# A small binder against a Halobacteriales restriction endonuclease

A tyrosine sits on one helix of the target, a restriction endonuclease from Halobacteriales, among small, aliphatic and acidic side chains. This stretch and a second helix form the site examined here with a 91-residue minibinder.

Target sequence, possibly a single domain of the enzyme: MDVVGHADEHFVAVELEWRRADPVNNTAKLLYYVDEGELDDYDRISVFQVFTGYYDLASGGISSKREIAEFVGDVAADSFSQVSFSPVTFGLEPPKRGGEWPEEWEAVAEETVEKIVRRV

Starting binder: MVRYLTVKGHRVRVDYDPDTDTVRIFNEDGRLVASKELVVVNRERDGTVTSLDRVDFRLSDGREVTGVPWILFNERTRELEAVRLFVPRNQ

In silico complex, binder last:
Amino acid sequence: MDVVGHADEHFVAVELEWRRADPVNNTAKLLYYVDEGELDDYDRISVFQVFTGYYDLASGGISSKREIAEFVGDVAADSFSQVSFSPVTFGLEPPKRGGEWPEEWEAVAEETVEKIVRRV
Amino acid sequence: MVRYLTVKGHRVRVDYDPDTDTVRIFNEDGRLVASKELVVVNRERDGTVTSLDRVDFRLSDGREVTGVPWILFNERTRELEAVRLFVPRNQ
Repeated sequence: MDVVGHADEHFVAVELEWRRADPVNNTAKLLYYVDEGELDDYDRISVFQVFTGYYDLASGGISSKREIAEFVGDVAADSFSQVSFSPVTFGLEPPKRGGEWPEEWEAVAEETVEKIVRRV
Repeated sequence: MVRYLTVKGHRVRVDYDPDTDTVRIFNEDGRLVASKELVVVNRERDGTVTSLDRVDFRLSDGREVTGVPWILFNERTRELEAVRLFVPRNQ
């Protein structure tokens, strides 16, 4: 998990998927840990998985890498009543090695944070 | 490579074939209820490979379930390190 915050009874995790080949590994770990009871002390578990434009297909859909990650996250939310799972799009593709982020980067980051905060 | 698990009070047998990355699930009556080639989602430097997918199958009481077989197999040692079958509790 990339960012973790909690109040006494609410666990919040934000997973950032910039260019990862296997983002489903993180949602699979969530499912595994919740099933094992590792997070049983919390009344609410909110998970946000943030996917950049790297996972957008030129054809207008999303990559199978994102699709299976979302499937496993949805299984976790369906299986455990205290779990919510929200995939979130970060509306830019990260630059390739040696490249610079586009200037609108900060505005997109602010928009993304607002999506997360509204859902917490 | 065979493991026995309990799903919603019913014993199931999970047979994993590492050569095809395929799981076969048998109910407690011995009937094959699912066969699925999994998706590799992670490979570790020590040879550990994680595979999973979504699988629909029928329990011996007739109930249809959707689960996630989860396989942890070490391709260097050829050991099956873990088998899980996650099934939503609300089914």

Every structure, gain, loss and neutral effect below is computed rather than measured. Each mutant is made from the parent sequence, the best binder so far, and compared with it.

## The binder's strands and the target's helices

The first change is F86E, in strand 9 of the binder. The starting design has no reliably modelled position on the target, so F86 has no known partners. Predicted binding goes down. The mutant also lacks a settled position, leaving no contacts to explain the decline.

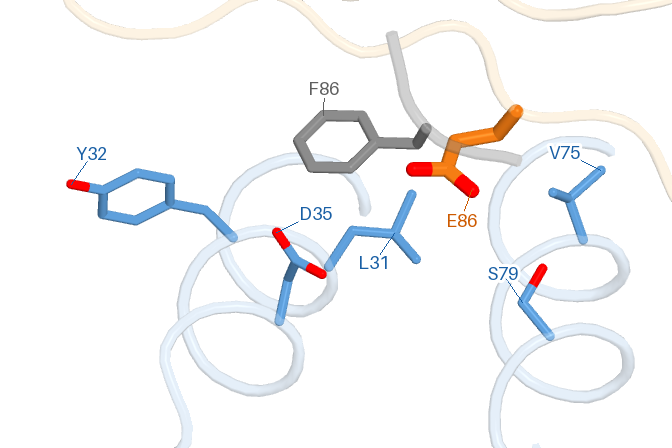
F86E near target L31, Y32 and D35, with the old side chain gray, the new one orange and target residues blue. These views use one predicted model apiece and draw its polar contacts as dashes; the description keeps to bonds found in a majority of the models.

The next mutant combines V41L in strand 5 with R89F in a loop, both at positions without known contacts. The predicted outcome is a loss. Docking remains uncertain, and the two effects cannot be separated.

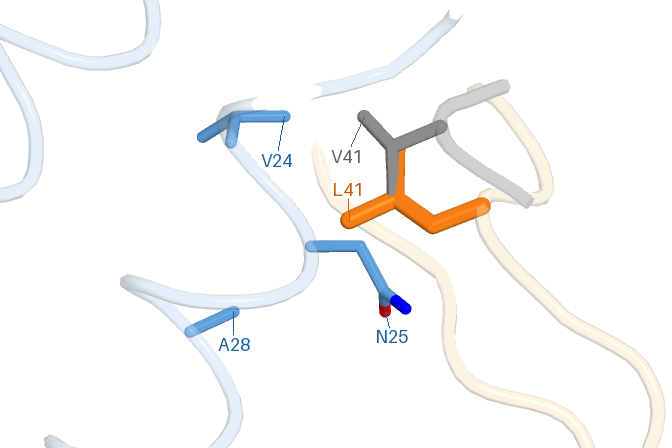
V41L near target V24, N25 and A28.

R84Y replaces a strand 9 arginine, whose partners are likewise unknown, with an uncharged ring. It is a computed setback. No dependable complex emerges to show why, and the starting sequence remains the parent.

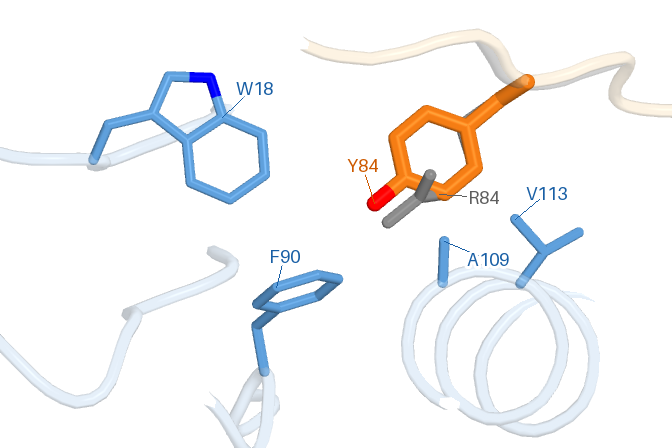
R84Y near target W18, F90, A109 and V113, with the old binder laid onto the new pose.

L52V shortens a side chain in strand 6, while F86Y adds a hydroxyl in strand 9; neither old residue has defined contacts. The pair is predicted to improve binding and becomes the parent sequence. A credible complex now appears, with binder V52 against target A28. Binder Y86 lies on target L31, D35 and V75 and hydrogen-bonds to D35, which phenylalanine's side chain cannot do. This mutant alone cannot apportion the credit.

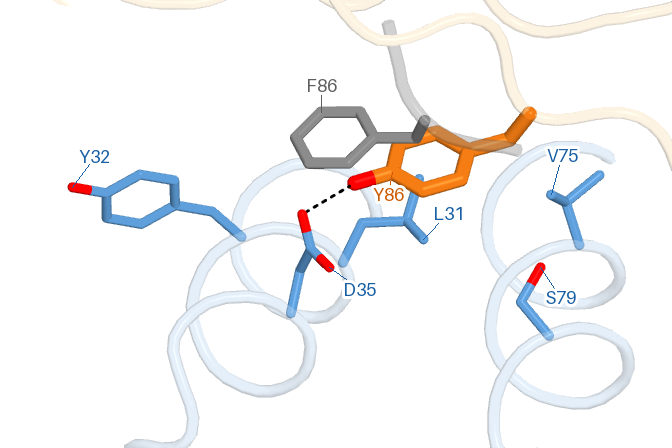
F86Y near target L31, Y32, D35 and V75.

R84E reverses the charge of a binder residue that now forms a salt bridge with target D35. Modelled binding falls. The complex becomes uncertain again, probably because an attraction gives way to repulsion from target D35 and E36.

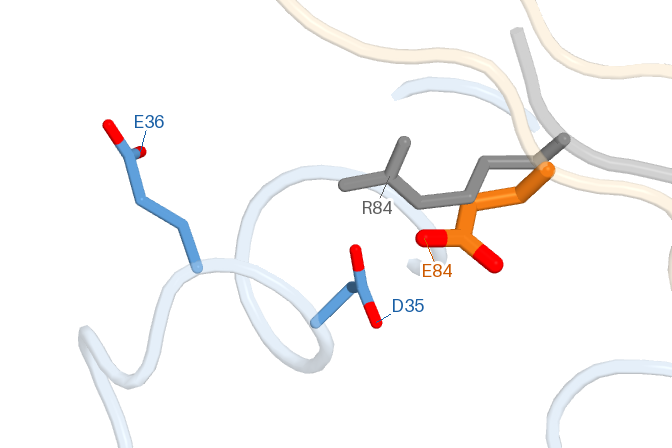
R84E beside target D35 and E36.

Y86R exchanges the binder ring that touches target L31, D35 and V75 for a flexible cation. The computed result is a large loss. No reliable docking survives, which suggests that a charge complementary to D35 cannot replace the ring's packing and hydrogen bond.

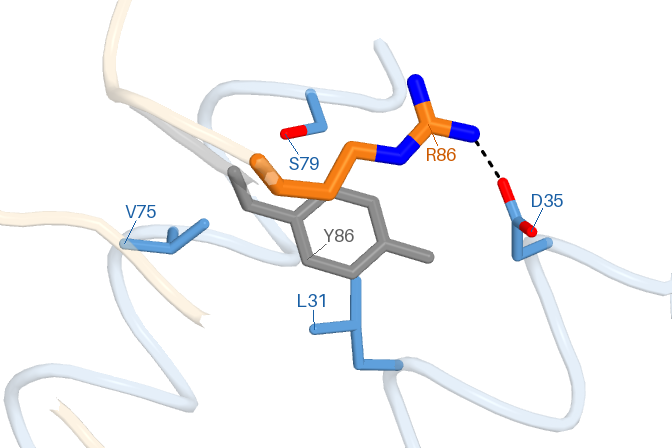
Y86R near target L31, D35 and V75.

## Around target Y32 and the neighboring surface

W70L reduces a strand 8 side chain that rests on target Y32. The prediction is a large improvement, and the change is carried forward. Binder L70 keeps the contact, and binder L72 now reaches Y32 too. The smaller residue plausibly lets both leucines settle against the ring.

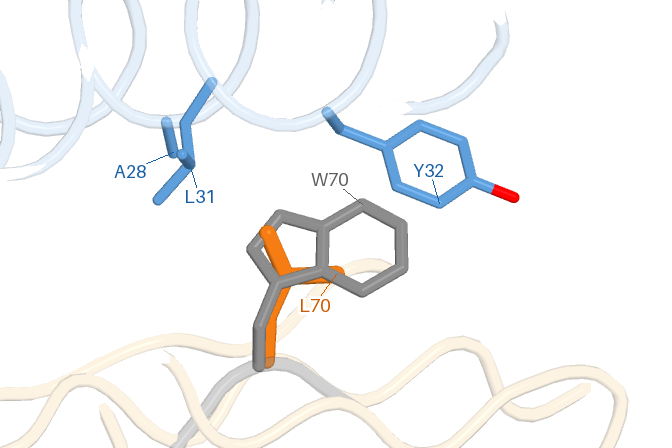
W70L beside target A28, L31 and Y32.

D53M alters a binder loop residue that only grazes target I68. It is predicted to impair binding severely. The methionine finds no lasting partner, and binder V52 loses its contact with target V24. The aspartate may matter by shaping the loop that positions its neighbors.

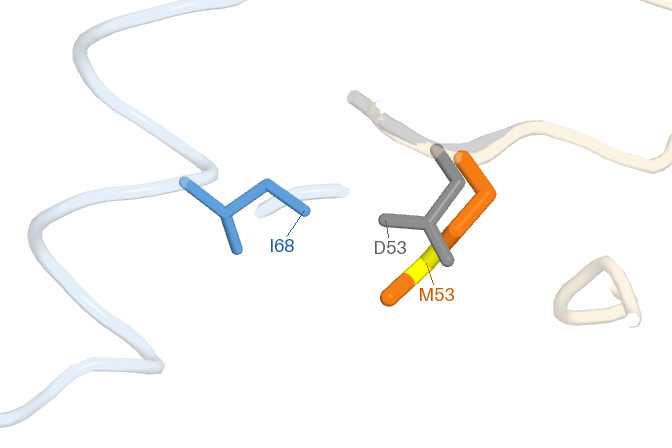
D53M near target I68.

L70A trims the binder leucine on target Y32 to a methyl group. Predicted binding drops sharply. The binder no longer docks convincingly, presumably because alanine cannot cover the ring. Taken with tryptophan, this points to an intermediate size at position 70.

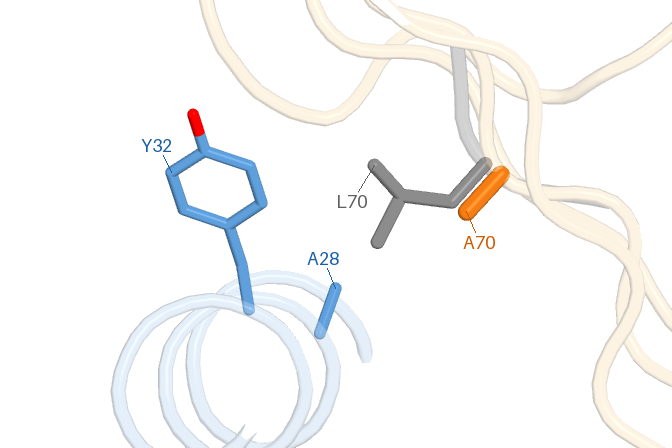
L70A near target A28 and Y32.

Y86R returns, now in the parent containing L70, where binder Y86 still touches target L31, D35 and V75. The modelled outcome is a heavy loss. This time the complex is defined: the arginine touches L31 and forms a salt bridge with D35, but misses V75. Even a completed ion pair appears to be a poor exchange for the aromatic ring.

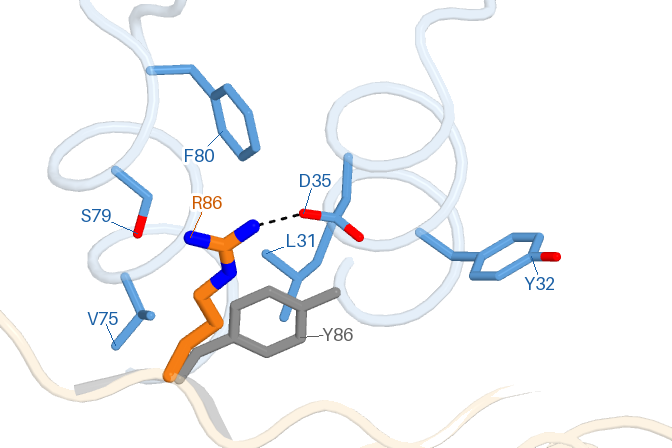
Y86R among target L31, Y32, D35 and V75.

V52L restores the original leucine where binder V52 touches target V24 and A28. This is a predicted setback. Leucine retains A28 but loses V24, and binder V68 parts from target V75. The compact valine probably seats the sheet better, supporting a contribution from L52V in the earlier pair.

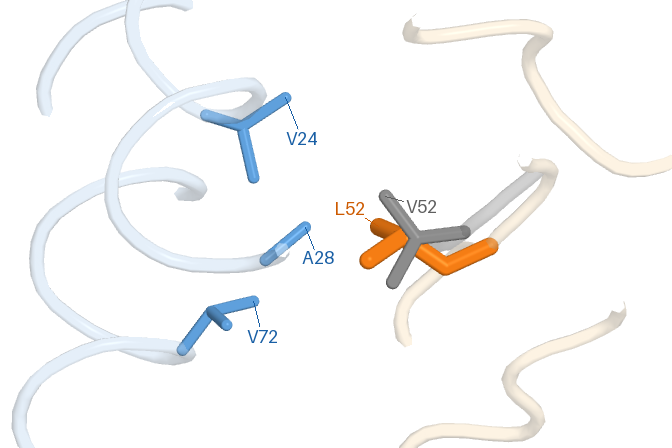
V52L near target V24, A28 and V72.

G67L adds a side chain in strand 8, where the binder's glycine just brushes target F71. It is expected to weaken binding greatly. The leucine makes no persistent target contact. Binder N42, L70 and A82 gain contacts with target N25, A28 and Y32, respectively, but binder V52 leaves target V24 and A28, and binder R54 leaves target I68. The added bulk may distort the binder or shift its seating.

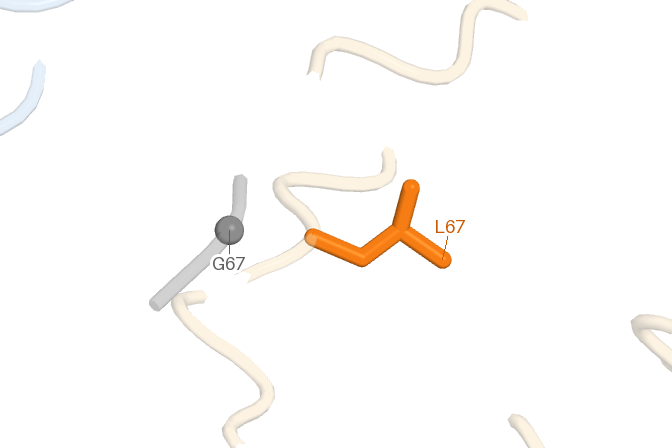
G67L, with no target residue close enough to be drawn.

L72I moves the branch point of a strand 8 side chain lying on target Y32. Computed binding is essentially flat, so the parent keeps leucine. Isoleucine also touches Y32, suggesting that either shape supplies enough hydrocarbon.

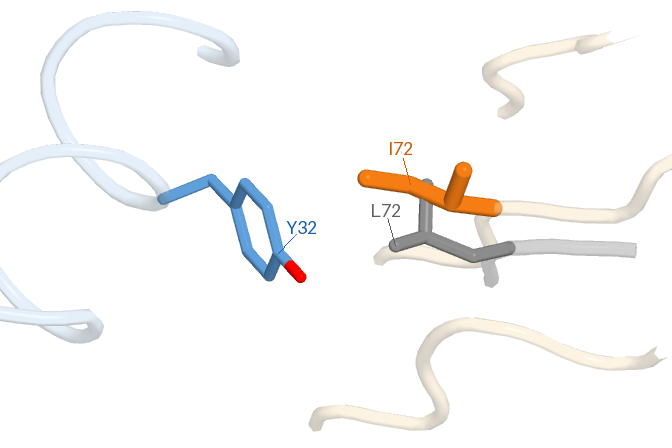
L72I beside target Y32.

## The binder near target D22, V24 and I68

V39L lengthens a strand 5 residue that makes only glancing contact with target D22. The predicted outcome is a gain, and the mutant becomes the parent sequence. L39 has no consistent partner on the target, so the contacts do not explain the benefit.

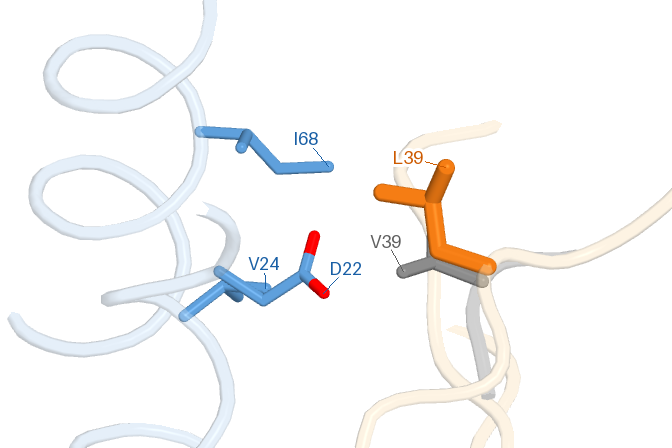
V39L near target D22, V24 and I68.

V52L is next paired with L72A; binder V52 touches target V24 and A28, and binder L72 touches target Y32. Together they are a major computed setback. Binder L52 contacts target A28 and V72 but not V24, while A72 scarcely reaches Y32. Binder V41 gains target A28, and binder V68 loses target V72. Poorer coverage of Y32 may add to the cost seen earlier for V52L, although L72A is not tested alone.

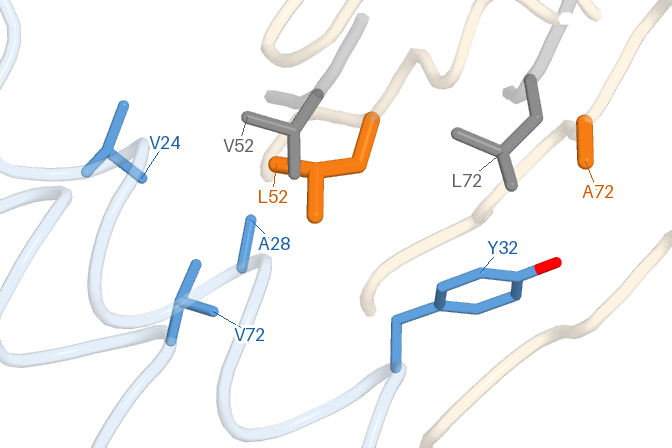
V52L and L72A near target V24, A28, Y32 and V72.

D53T puts a neutral, branched residue in place of the binder aspartate that skims target I68. It is predicted to impair binding greatly. Threonine holds no stable contact, though binder N42 picks up target K29. As with methionine, the loss of aspartate's charge or its influence on the loop may be responsible.

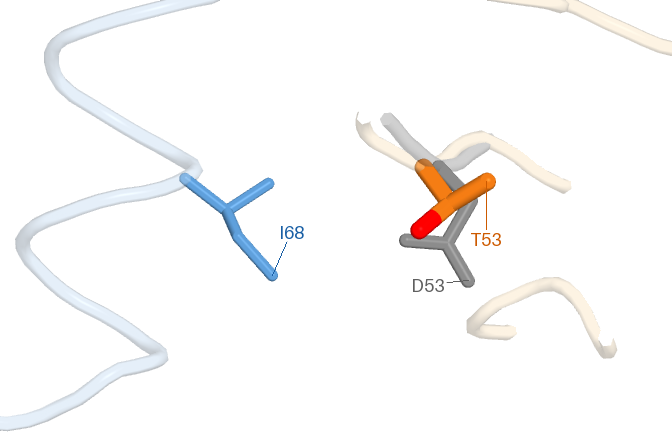
D53T near target I68.

V52R and R54K change the binder valine on target V24 and A28 and the loop arginine on target I68 and F71. Modelled binding falls steeply. The complex can no longer be placed with confidence. A long, charged residue seems ill suited to the small nonpolar patch, but the lysine may contribute as well.

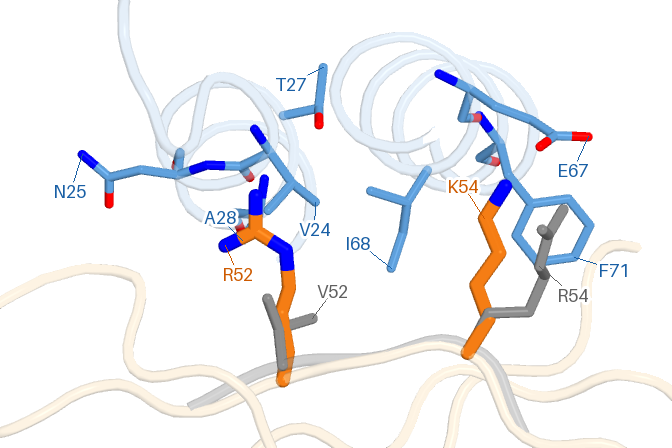
V52R and R54K near target V24, A28, I68 and F71, with the mutant laid onto the earlier design's pose.

## The whole interface

The best design carries V39L, L52V, W70L and F86Y. Its interface is confidently modelled, and its predicted binding is far better than that of the starting sequence.

Final binder: MVRYLTVKGHRVRVDYDPDTDTVRIFNEDGRLVASKELLVVNRERDGTVTSVDRVDFRLSDGREVTGVPLILFNERTRELEAVRLYVPRNQ

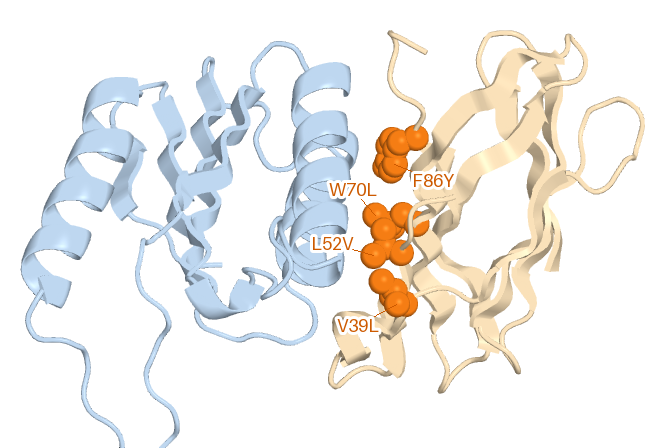
The final complex, with the target pale blue, the binder pale orange and side chains that differ from the start as orange spheres.

The predictions favor a sheet that covers the target's nonpolar helical surface with closely sized side chains. Target Y32 is met by binder L70, L72 and A82. Position 70 prefers leucine to tryptophan or alanine, while 72 accepts leucine or isoleucine. Target V24 and A28 suit a compact valine at 52. Binder R54, T66, V68 and P88 cover the second helix from I68 to V75, and binder V41 touches target N25, although none of these is varied alone.

The acidic residues call for specific partners. The models favor a cation at binder position 84, bridging target D35 and E36, and a tyrosine at 86, which packs on L31 while hydrogen-bonding to D35. Binder R89 adds a salt bridge and hydrogen bonds to target D78.

The predictions also favor keeping binder L39, D53 and G67, despite their minimal contact with the target. They argue against an acid at 84, a charged replacement for the ring at 86, longer side chains at 52, bulk at 67 and trimming the leucines that cover target Y32.